Designing a minibinder against a Sphingomonas DUF2958 domain

The site on this DUF2958 domain-containing protein from Sphingomonas poses a mixed chemical problem. It is built largely from loops, where leucines, prolines and a phenylalanine lie beside charged side chains and exposed backbone. A binder has to cover the greasy parts without stranding polar groups away from water. Here a 65-residue minibinder is edited step by step, and each mutant is compared with its parent, the best design up to that point. All the structures are computed predictions, and the outcomes come from assessing their interfaces, with nothing measured.

Target sequence: MTLDLPTAILGALLENGEKTLAGIAHDPMPVVKLHCPDTGGIWLLAELDPRDPDRAFGLCDPLPGAPRVCTVSLAELGKFRGPLGLAIERDLLFQADRTLRAYGEGALAAGRIIA

Starting binder: MEIKDMSLKELKEYLKELKKKYPKSKKEVDSGLSMLKMIDDDAFDDNFKKKFEEYYIIKIIEKDK

Predicted complex (target, then binder):
């Protein structure tokens, strides 16, 4: 089963990525939170690369304990299954209340993503 | 060789050997390989390796007991 992101989310991610590609300084909020029920992994994604829209940019901690800014393939996220066979899921309740940078600073201080 | 001393490439190869040695853990090995495909080199640090060993390696070996 592939990762199922609504068109509105994909559009917002691309819009942010277009600002980055154009060299426009910005500090986006994460658009979507993904989590892995099996591992506890969390991804807060803010951008897609317009030149390669499979590549997402955000704050990631795939096995909780070392959050960092990273890029990741949407196709690989969609293919992933945890050791118990569970897929990565979108957190339907997530609403960003701060910028990706602020989430990153909080995660560094806490040693894990708080979202 | 301990997990903490492996490169990303070496850990992928180690998982492939574990898949041969522990056929009852095929699903867990495949999940581990998929996890390693998702991360970049910057994410592959000592903390990640420690968690990967705890979540995947130990369970792969123990399931075959």
């Amino acid at each position: 089963m592939t990762l199922d992101l609504p068109t509105a989310i994909l559009g917002a991610l691309l819009e942010n990525g277009e600002k980055t590609l154009a060299g426009i300084a910005h500090d986006p909020m994460p658009v979507v939170k993904l989590h892995c029920p099996d591992t506890g992994g969390i991804w807060l994604l803010a951008e897609l690369d317009p030149r390669d829209p499979d590549r997402a940019f955000g704050l990631c901690d795939p096995l909780p304990g070392a959050p960092r800014v990273c890029t990741v393939s949407l196709a690989e996220l969609g293919k992933f299954r945890g050791p118990l066979g569970l897929a990565i899921e979108r957190d339907l309740l997530f609403q960003a209340d701060r910028t990706l940078r602020a989430y990153g600073e909080g995660a560094l201080a806490a040693g894990r993503i708080i979202a | 060789m301990e997990i903490k001393d492996m490169s990303l490439k070496e850990l992928k190869e180690y998982l492939k050997e574990l898949k041969k040695k522990y056929p009852k853990s095929k699903k867990e090995v495949d999940s581990g390989l998929s996890m390693l495909k998702m991360i970049d080199d910057d994410a592959f640090d000592d903390n990640f390796k420690k968690k990967f060993e705890e979540y995947y390696i130990i369970k792969i070996i123990e399931k075959d007991k």

In the starting model, the binder's second helix lays Ser34, Met35 and Met38 against the target's Phe80, while Ser31 hydrogen-bonds to the backbone of target Arg81. The following loop reaches target Arg68 through Asp42 and Asp45. The third helix gathers Phe48, Phe52 and Tyr55 around target Leu63.

Adding Met38Ile + Phe48Tyr to the binder should make binding much weaker. In the parent, Met38 lies against the target's Glu76, Leu77 and Phe80, and Phe48 against its Leu63; the mutant cannot be placed on the target with confidence. One edit introduces a branch near the backbone and the other a hydroxyl, and this pairing cannot tell us which does the harm.

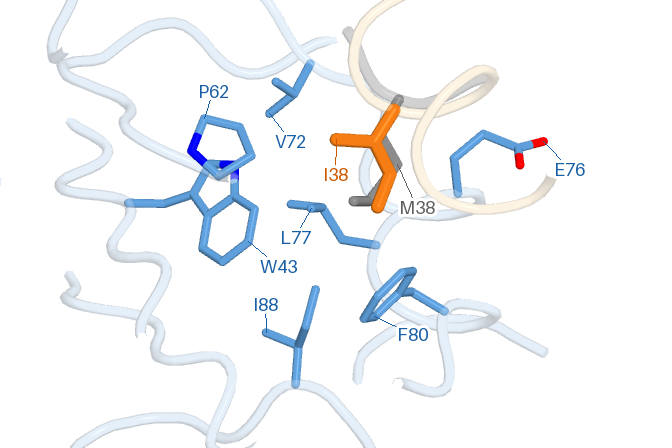
Met38Ile near target Glu76, Leu77 and Phe80, with the old side chain in gray, the new one in orange and target residues in blue. The close-ups each come from a single predicted structure, whose polar contacts are dashed; only those that persist from model to model count as bonds in the text.

The binder is altered by Phe48Lys + Lys51Ser, and its predicted grip is greatly loosened. No reliable binding mode emerges. Both positions are in the third helix, where Lys51 only grazes target Leu63 and Pro64, whereas Phe48 sits firmly against Leu63. I suspect the charge replacing that nonpolar ring, though the edits are not separated.

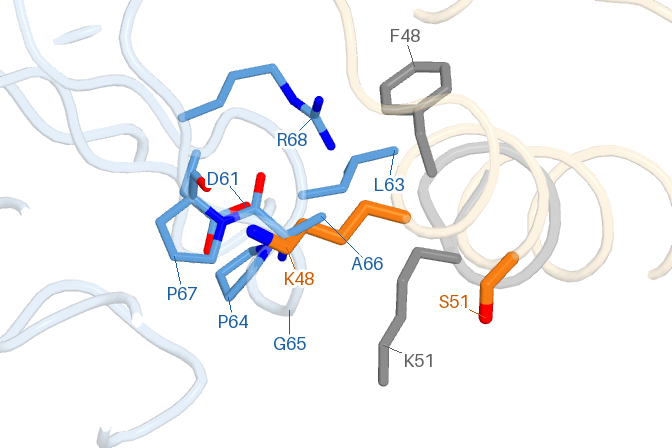
Phe48Lys + Lys51Ser overlaid on the parent's pose, near target Leu63, Pro64 and Gly65.

The binder bearing Asp64Asn is predicted to stick far worse than the parent. Asp64, near the end of the third helix, makes no consistent contact with the target, yet turning its carboxylate into an amide leaves the complex poorly defined. The contacts do not explain this.

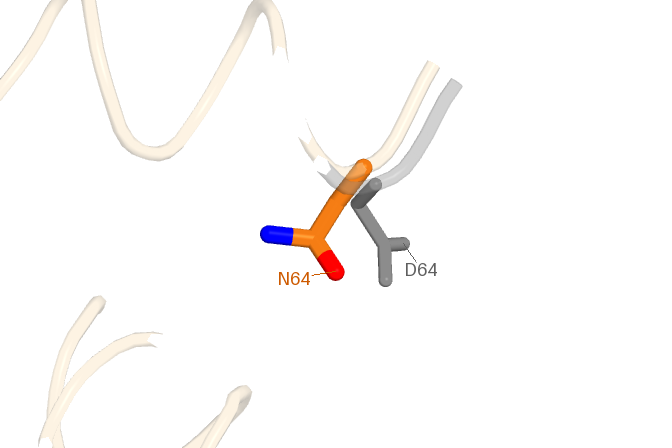
Asp64Asn overlaid on the parent's pose, with no target residue close enough to draw.

Tyr56Glu yields a much looser binder in the model. The parent's Tyr56, on the third helix, rests against target Pro83, and the mutant has no dependable placement. Aromatic rings pair well with proline rings, so the likely cost is trading that broad face for a carboxylate that prefers water.

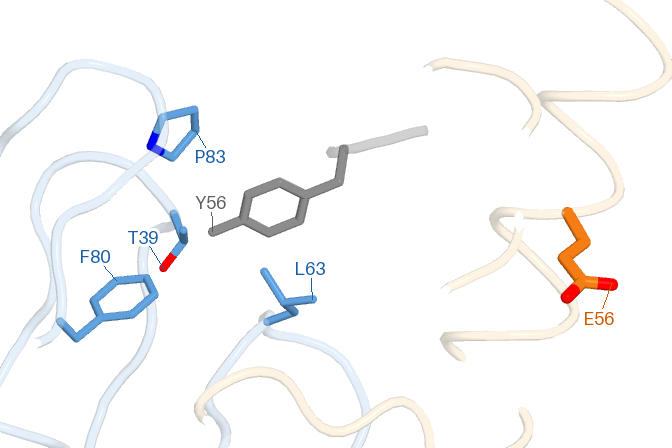
Tyr56Glu overlaid on the parent's pose, near target Leu63, Phe80 and Pro83.

Introducing Phe52Glu should weaken binding severely. Phe52 is one helical turn from Phe48 and shares the job of covering target Leu63. With glutamate there, the prediction no longer settles on a complex, plausibly because a leucine offers nothing to compensate a buried charge.

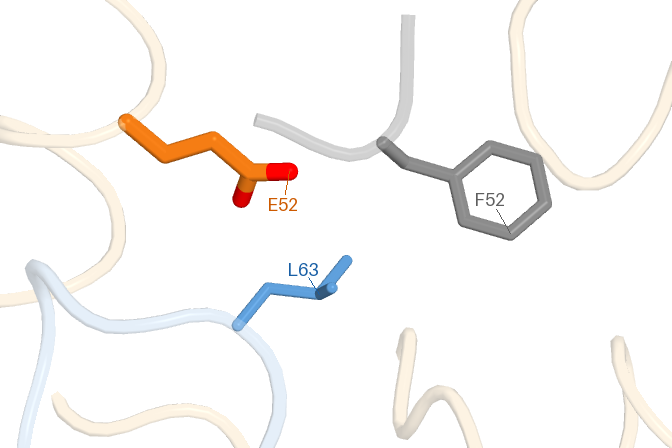
Phe52Glu overlaid on the parent's pose, beside target Leu63.

With Lys37His + Ile39Lys, the binder's modelled hold becomes far looser. In the parent, Lys37 on the second helix brushes target Glu76, and Ile39 in the loop leans on target Pro62. The mutant's position is uncertain. Weakening a positive charge near a glutamate could hurt, as could putting one into a nonpolar contact.

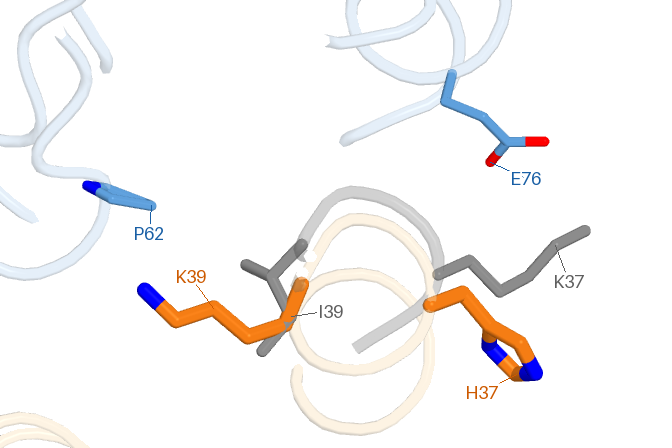
Lys37His + Ile39Lys, with target Pro62 and Glu76.

The Ser31Gly mutant is expected to stick much less well than the parent. Ser31 supplies the hydrogen bond to the target's Arg81 backbone, and without it no convincing complex is found. Glycine has no hydroxyl and also tends to destabilize helices, so the edit may cost both a polar anchor and some local order.

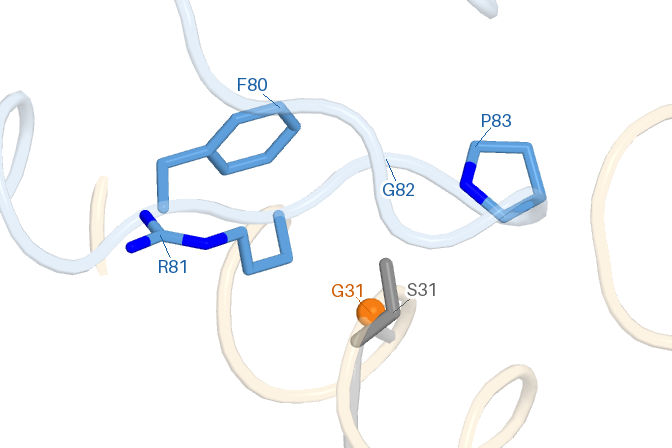
Ser31Gly beside target Phe80, Arg81, Gly82 and Pro83.

Ser34Gly + Asn47Leu yields a binder predicted to be tighter. Gly34 keeps only a glancing contact with target Phe80, while Leu47, on the third helix, presses against target Ala66 where asparagine merely skimmed Gly65 and Ala66. Elsewhere, Met38 gains target Val72, Lys51 settles against target Gly65, and the backbone of Ala43 hydrogen-bonds to target Arg68, although Tyr55 loses its bond to the backbone of target Thr39. Leucine may suit the small nonpolar alanine, and glycine may let the second helix reseat, but neither can be credited alone. This mutant becomes the parent.

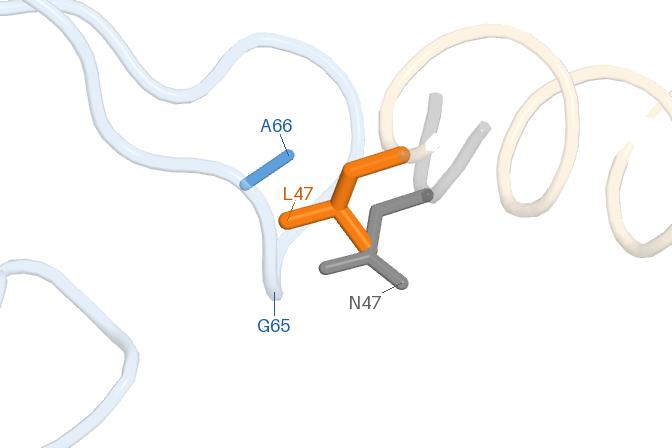
Asn47Leu beside target Gly65 and Ala66.

Adding Lys59Pro + Asp64Asn should make binding tighter. Neither position, late in the third helix, holds a steady target contact before or after, so the interface offers no explanation. Proline could reshape the end of the helix, but that is conjecture. Asp64Asn fared badly alone on the earlier parent, a reminder that an edit's apparent value can depend on the surrounding sequence. Both edits are carried forward.

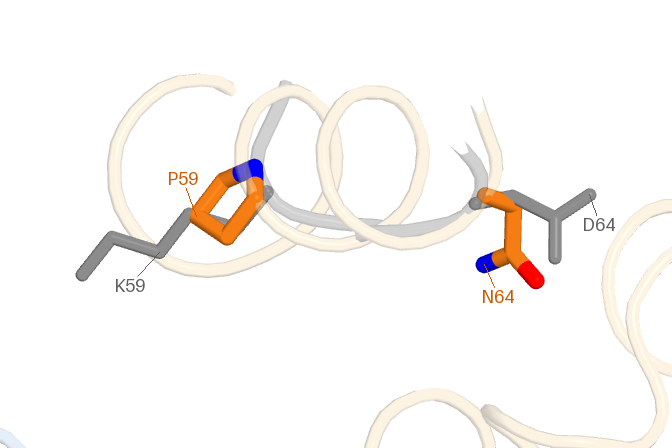
Lys59Pro + Asp64Asn, with no target residue near enough to show.

The binder is altered by Met35Ser + Asp45Tyr, and its computed grip is sharply loosened. The parent's Met35 spans target Pro62, Leu63 and Phe80, and its Asp45 forms a salt bridge with target Arg68. Serine is too short to fill the same space and tyrosine lacks the negative charge, so either could account for the mutant's ill-defined placement.

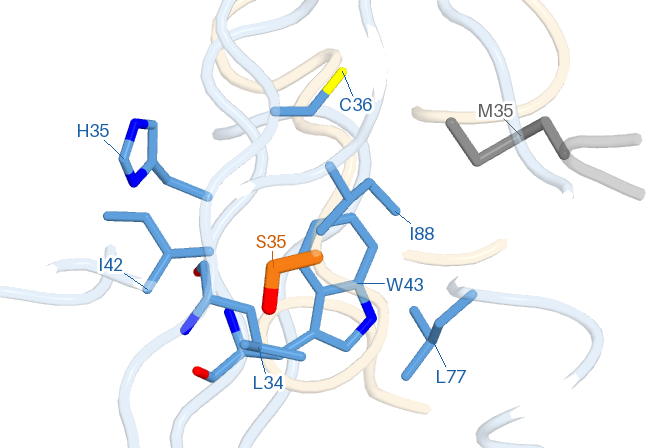
Met35Ser + Asp45Tyr overlaid on the parent's pose, in a view of position 35 that includes target Trp43, Leu77 and Ile88.

The binder bearing Met38Ile alone is predicted to stick far worse than the parent. Met38 now touches the target's Val72, Glu76, Leu77 and Phe80, and isoleucine leaves no trustworthy model of the complex. Both side chains are hydrophobic, which points to shape: methionine is long and flexible, while isoleucine is shorter and bulky near the backbone.

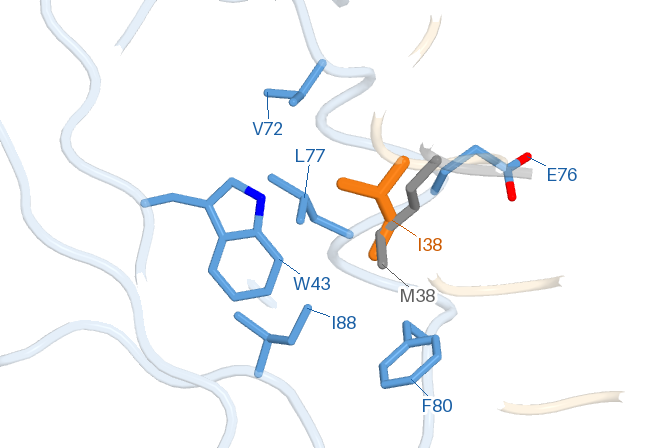
Met38Ile among target Val72, Glu76, Leu77 and Phe80.

Phe48Tyr on its own yields a much looser binder by prediction. The ring still meets target Leu63, and Lys51 exchanges its contact with target Gly65 for a hydrogen bond to the Pro64 backbone. These modest changes hardly explain so large a drop; perhaps the added hydroxyl is crowded or poorly solvated. On this parent, then, each half of the first mutant is damaging by itself.

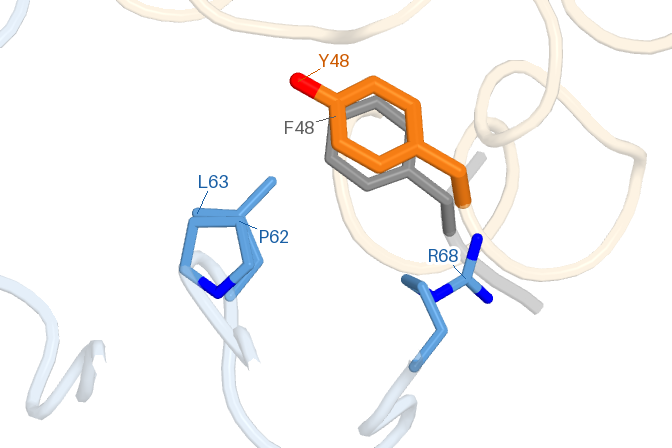
Phe48Tyr near target Pro62, Leu63 and Arg68.

Introducing Tyr55His should tighten binding. Histidine keeps the tyrosine's contacts with target Thr39 and Leu63, so no new partner accounts for the gain. The tyrosine had already lost its hydrogen bond to Thr39, and a smaller polar ring may simply fit better at this partly polar spot. His55 is kept in the new parent.

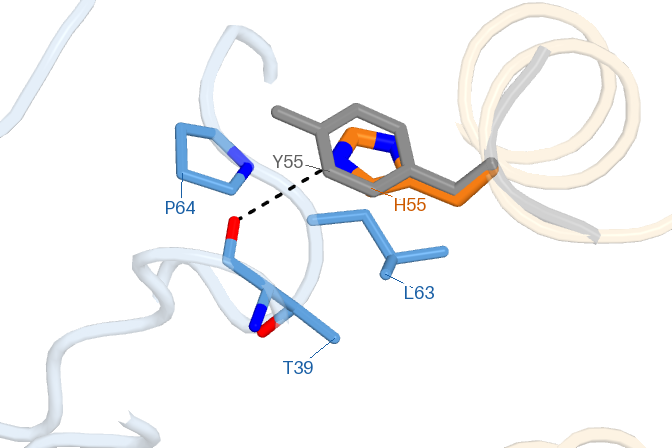
Tyr55His beside target Thr39, Leu63 and Pro64.

With Ile39Glu + Ala43Glu, the predicted grip is greatly loosened. By now Ile39 only brushes target Pro62, while Ala43 lies against target Arg68 and bonds to it through the backbone. Glutamate near an arginine sounds attractive, but the mutant cannot be positioned reliably. The binder's loop is already rich in aspartate, and further negative charge may disturb its shape.

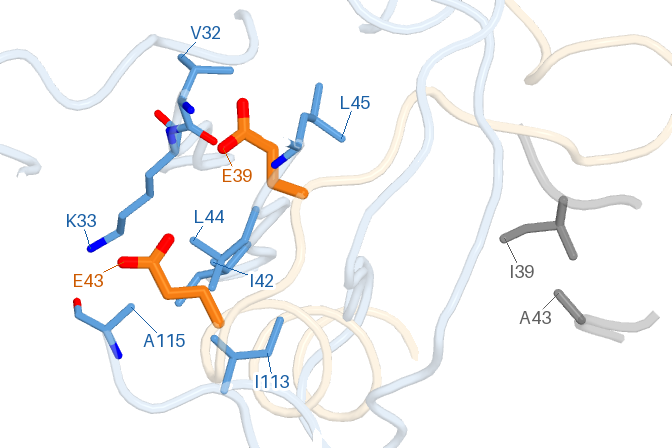
Ile39Glu + Ala43Glu overlaid on the parent's pose, in a view that includes target Val32, Lys33, Ile42 and Leu44.

The binder bearing Ser31Met + Ile39Val is expected to stick much worse than the parent. Met31 retains serine's contacts with target Gly82 and Pro83 but loses the hydrogen bond to Arg81. Val39 no longer holds any target contact, and Tyr56 comes away from Pro83. A new salt bridge from Asp40 to target Arg55 and a hydrogen bond from His55 to the target's Pro64 backbone do not compensate. Together with Ser31Gly, this suggests that the serine hydroxyl matters, though Val39 may share the blame.

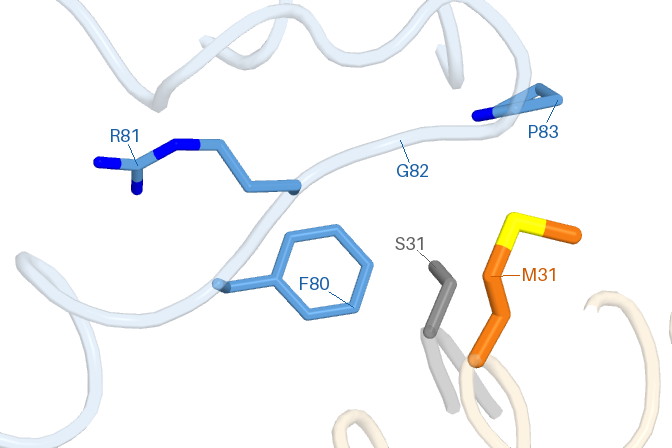
Ser31Met beside target Phe80, Arg81, Gly82 and Pro83.

Asp42Glu + Leu47Met yields a binder modelled as about equivalent to the parent. Glu42 grazes target Arg68 much as the aspartate now does, and Met47 takes over leucine's contact with target Ala66. Each edit preserves its position's chemical character, which probably explains the tolerance. With no clear gain, the parent is retained.

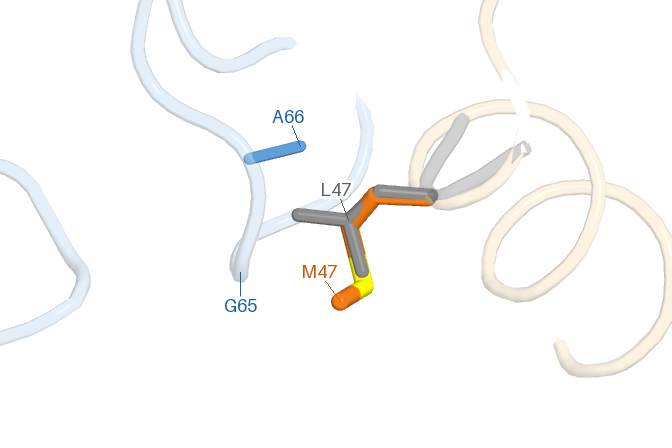
Leu47Met beside target Gly65 and Ala66.

Adding Phe52Met should make binding much weaker. The parent's ring covers target Leu63, and with methionine the complex again becomes uncertain. Since both a charged and a nonpolar replacement fare badly, I infer that this position needs the bulk or flat shape of phenylalanine, whether to meet Leu63 or to support the binder's own fold.

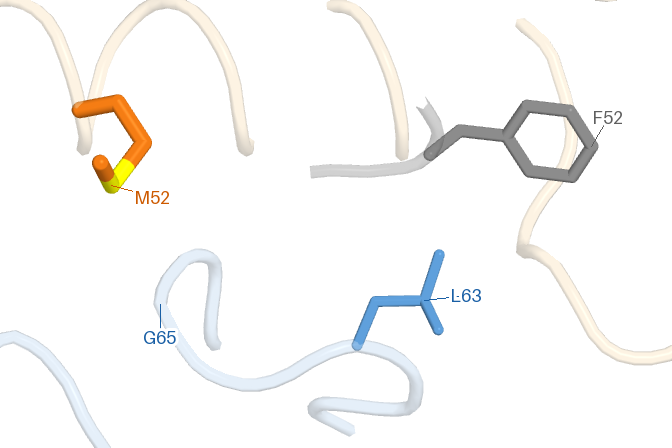
Phe52Met overlaid on the parent's pose, near target Leu63 and Gly65.

The best design overall carries Ser34Gly + Asn47Leu + Tyr55His + Lys59Pro + Asp64Asn. It is predicted to bind far better than the starting design, with a confidently modelled interface.

Final binder: MEIKDMSLKELKEYLKELKKKYPKSKKEVDSGLGMLKMIDDDAFDDLFKKKFEEHYIIPIIEKNK

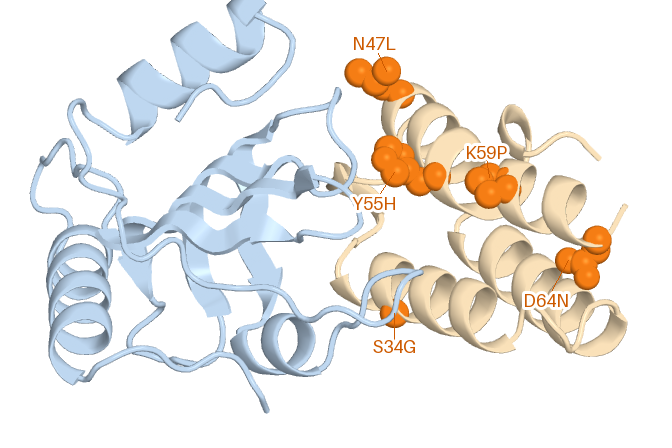
The final complex, with the target in pale blue, the binder in pale orange and side chains that differ from the start as orange spheres.

The predictions favor a binder that encloses target Leu63 and covers Phe80 with closely fitted nonpolar side chains. That means phenylalanine at binder positions 48 and 52, an aromatic ring at 56 reaching Leu63 and Pro83, and flexible methionine at 38. Met35 bridges the two patches, although it is never changed alone. Around this core, the models favor serine at 31 for the target's Arg81 backbone, and they retain Ala43 and Asp45 against Arg68. Histidine is preferred to tyrosine at 55, and leucine or methionine appears to serve at 47, against Ala66. Gly34, Pro59 and Asn64 belong to the favored combination, with no individual benefit established.

The predictions argue against putting charge in place of the aromatic rings or removing the hydroxyl at 31, and, less certainly, against charge at 39. They also warn against seemingly conservative swaps in the core: isoleucine at 38, tyrosine at 48 and methionine at 52 are each expected to cost a great deal, so this target appears to want the particular shape of a side chain as well as its hydrophobicity.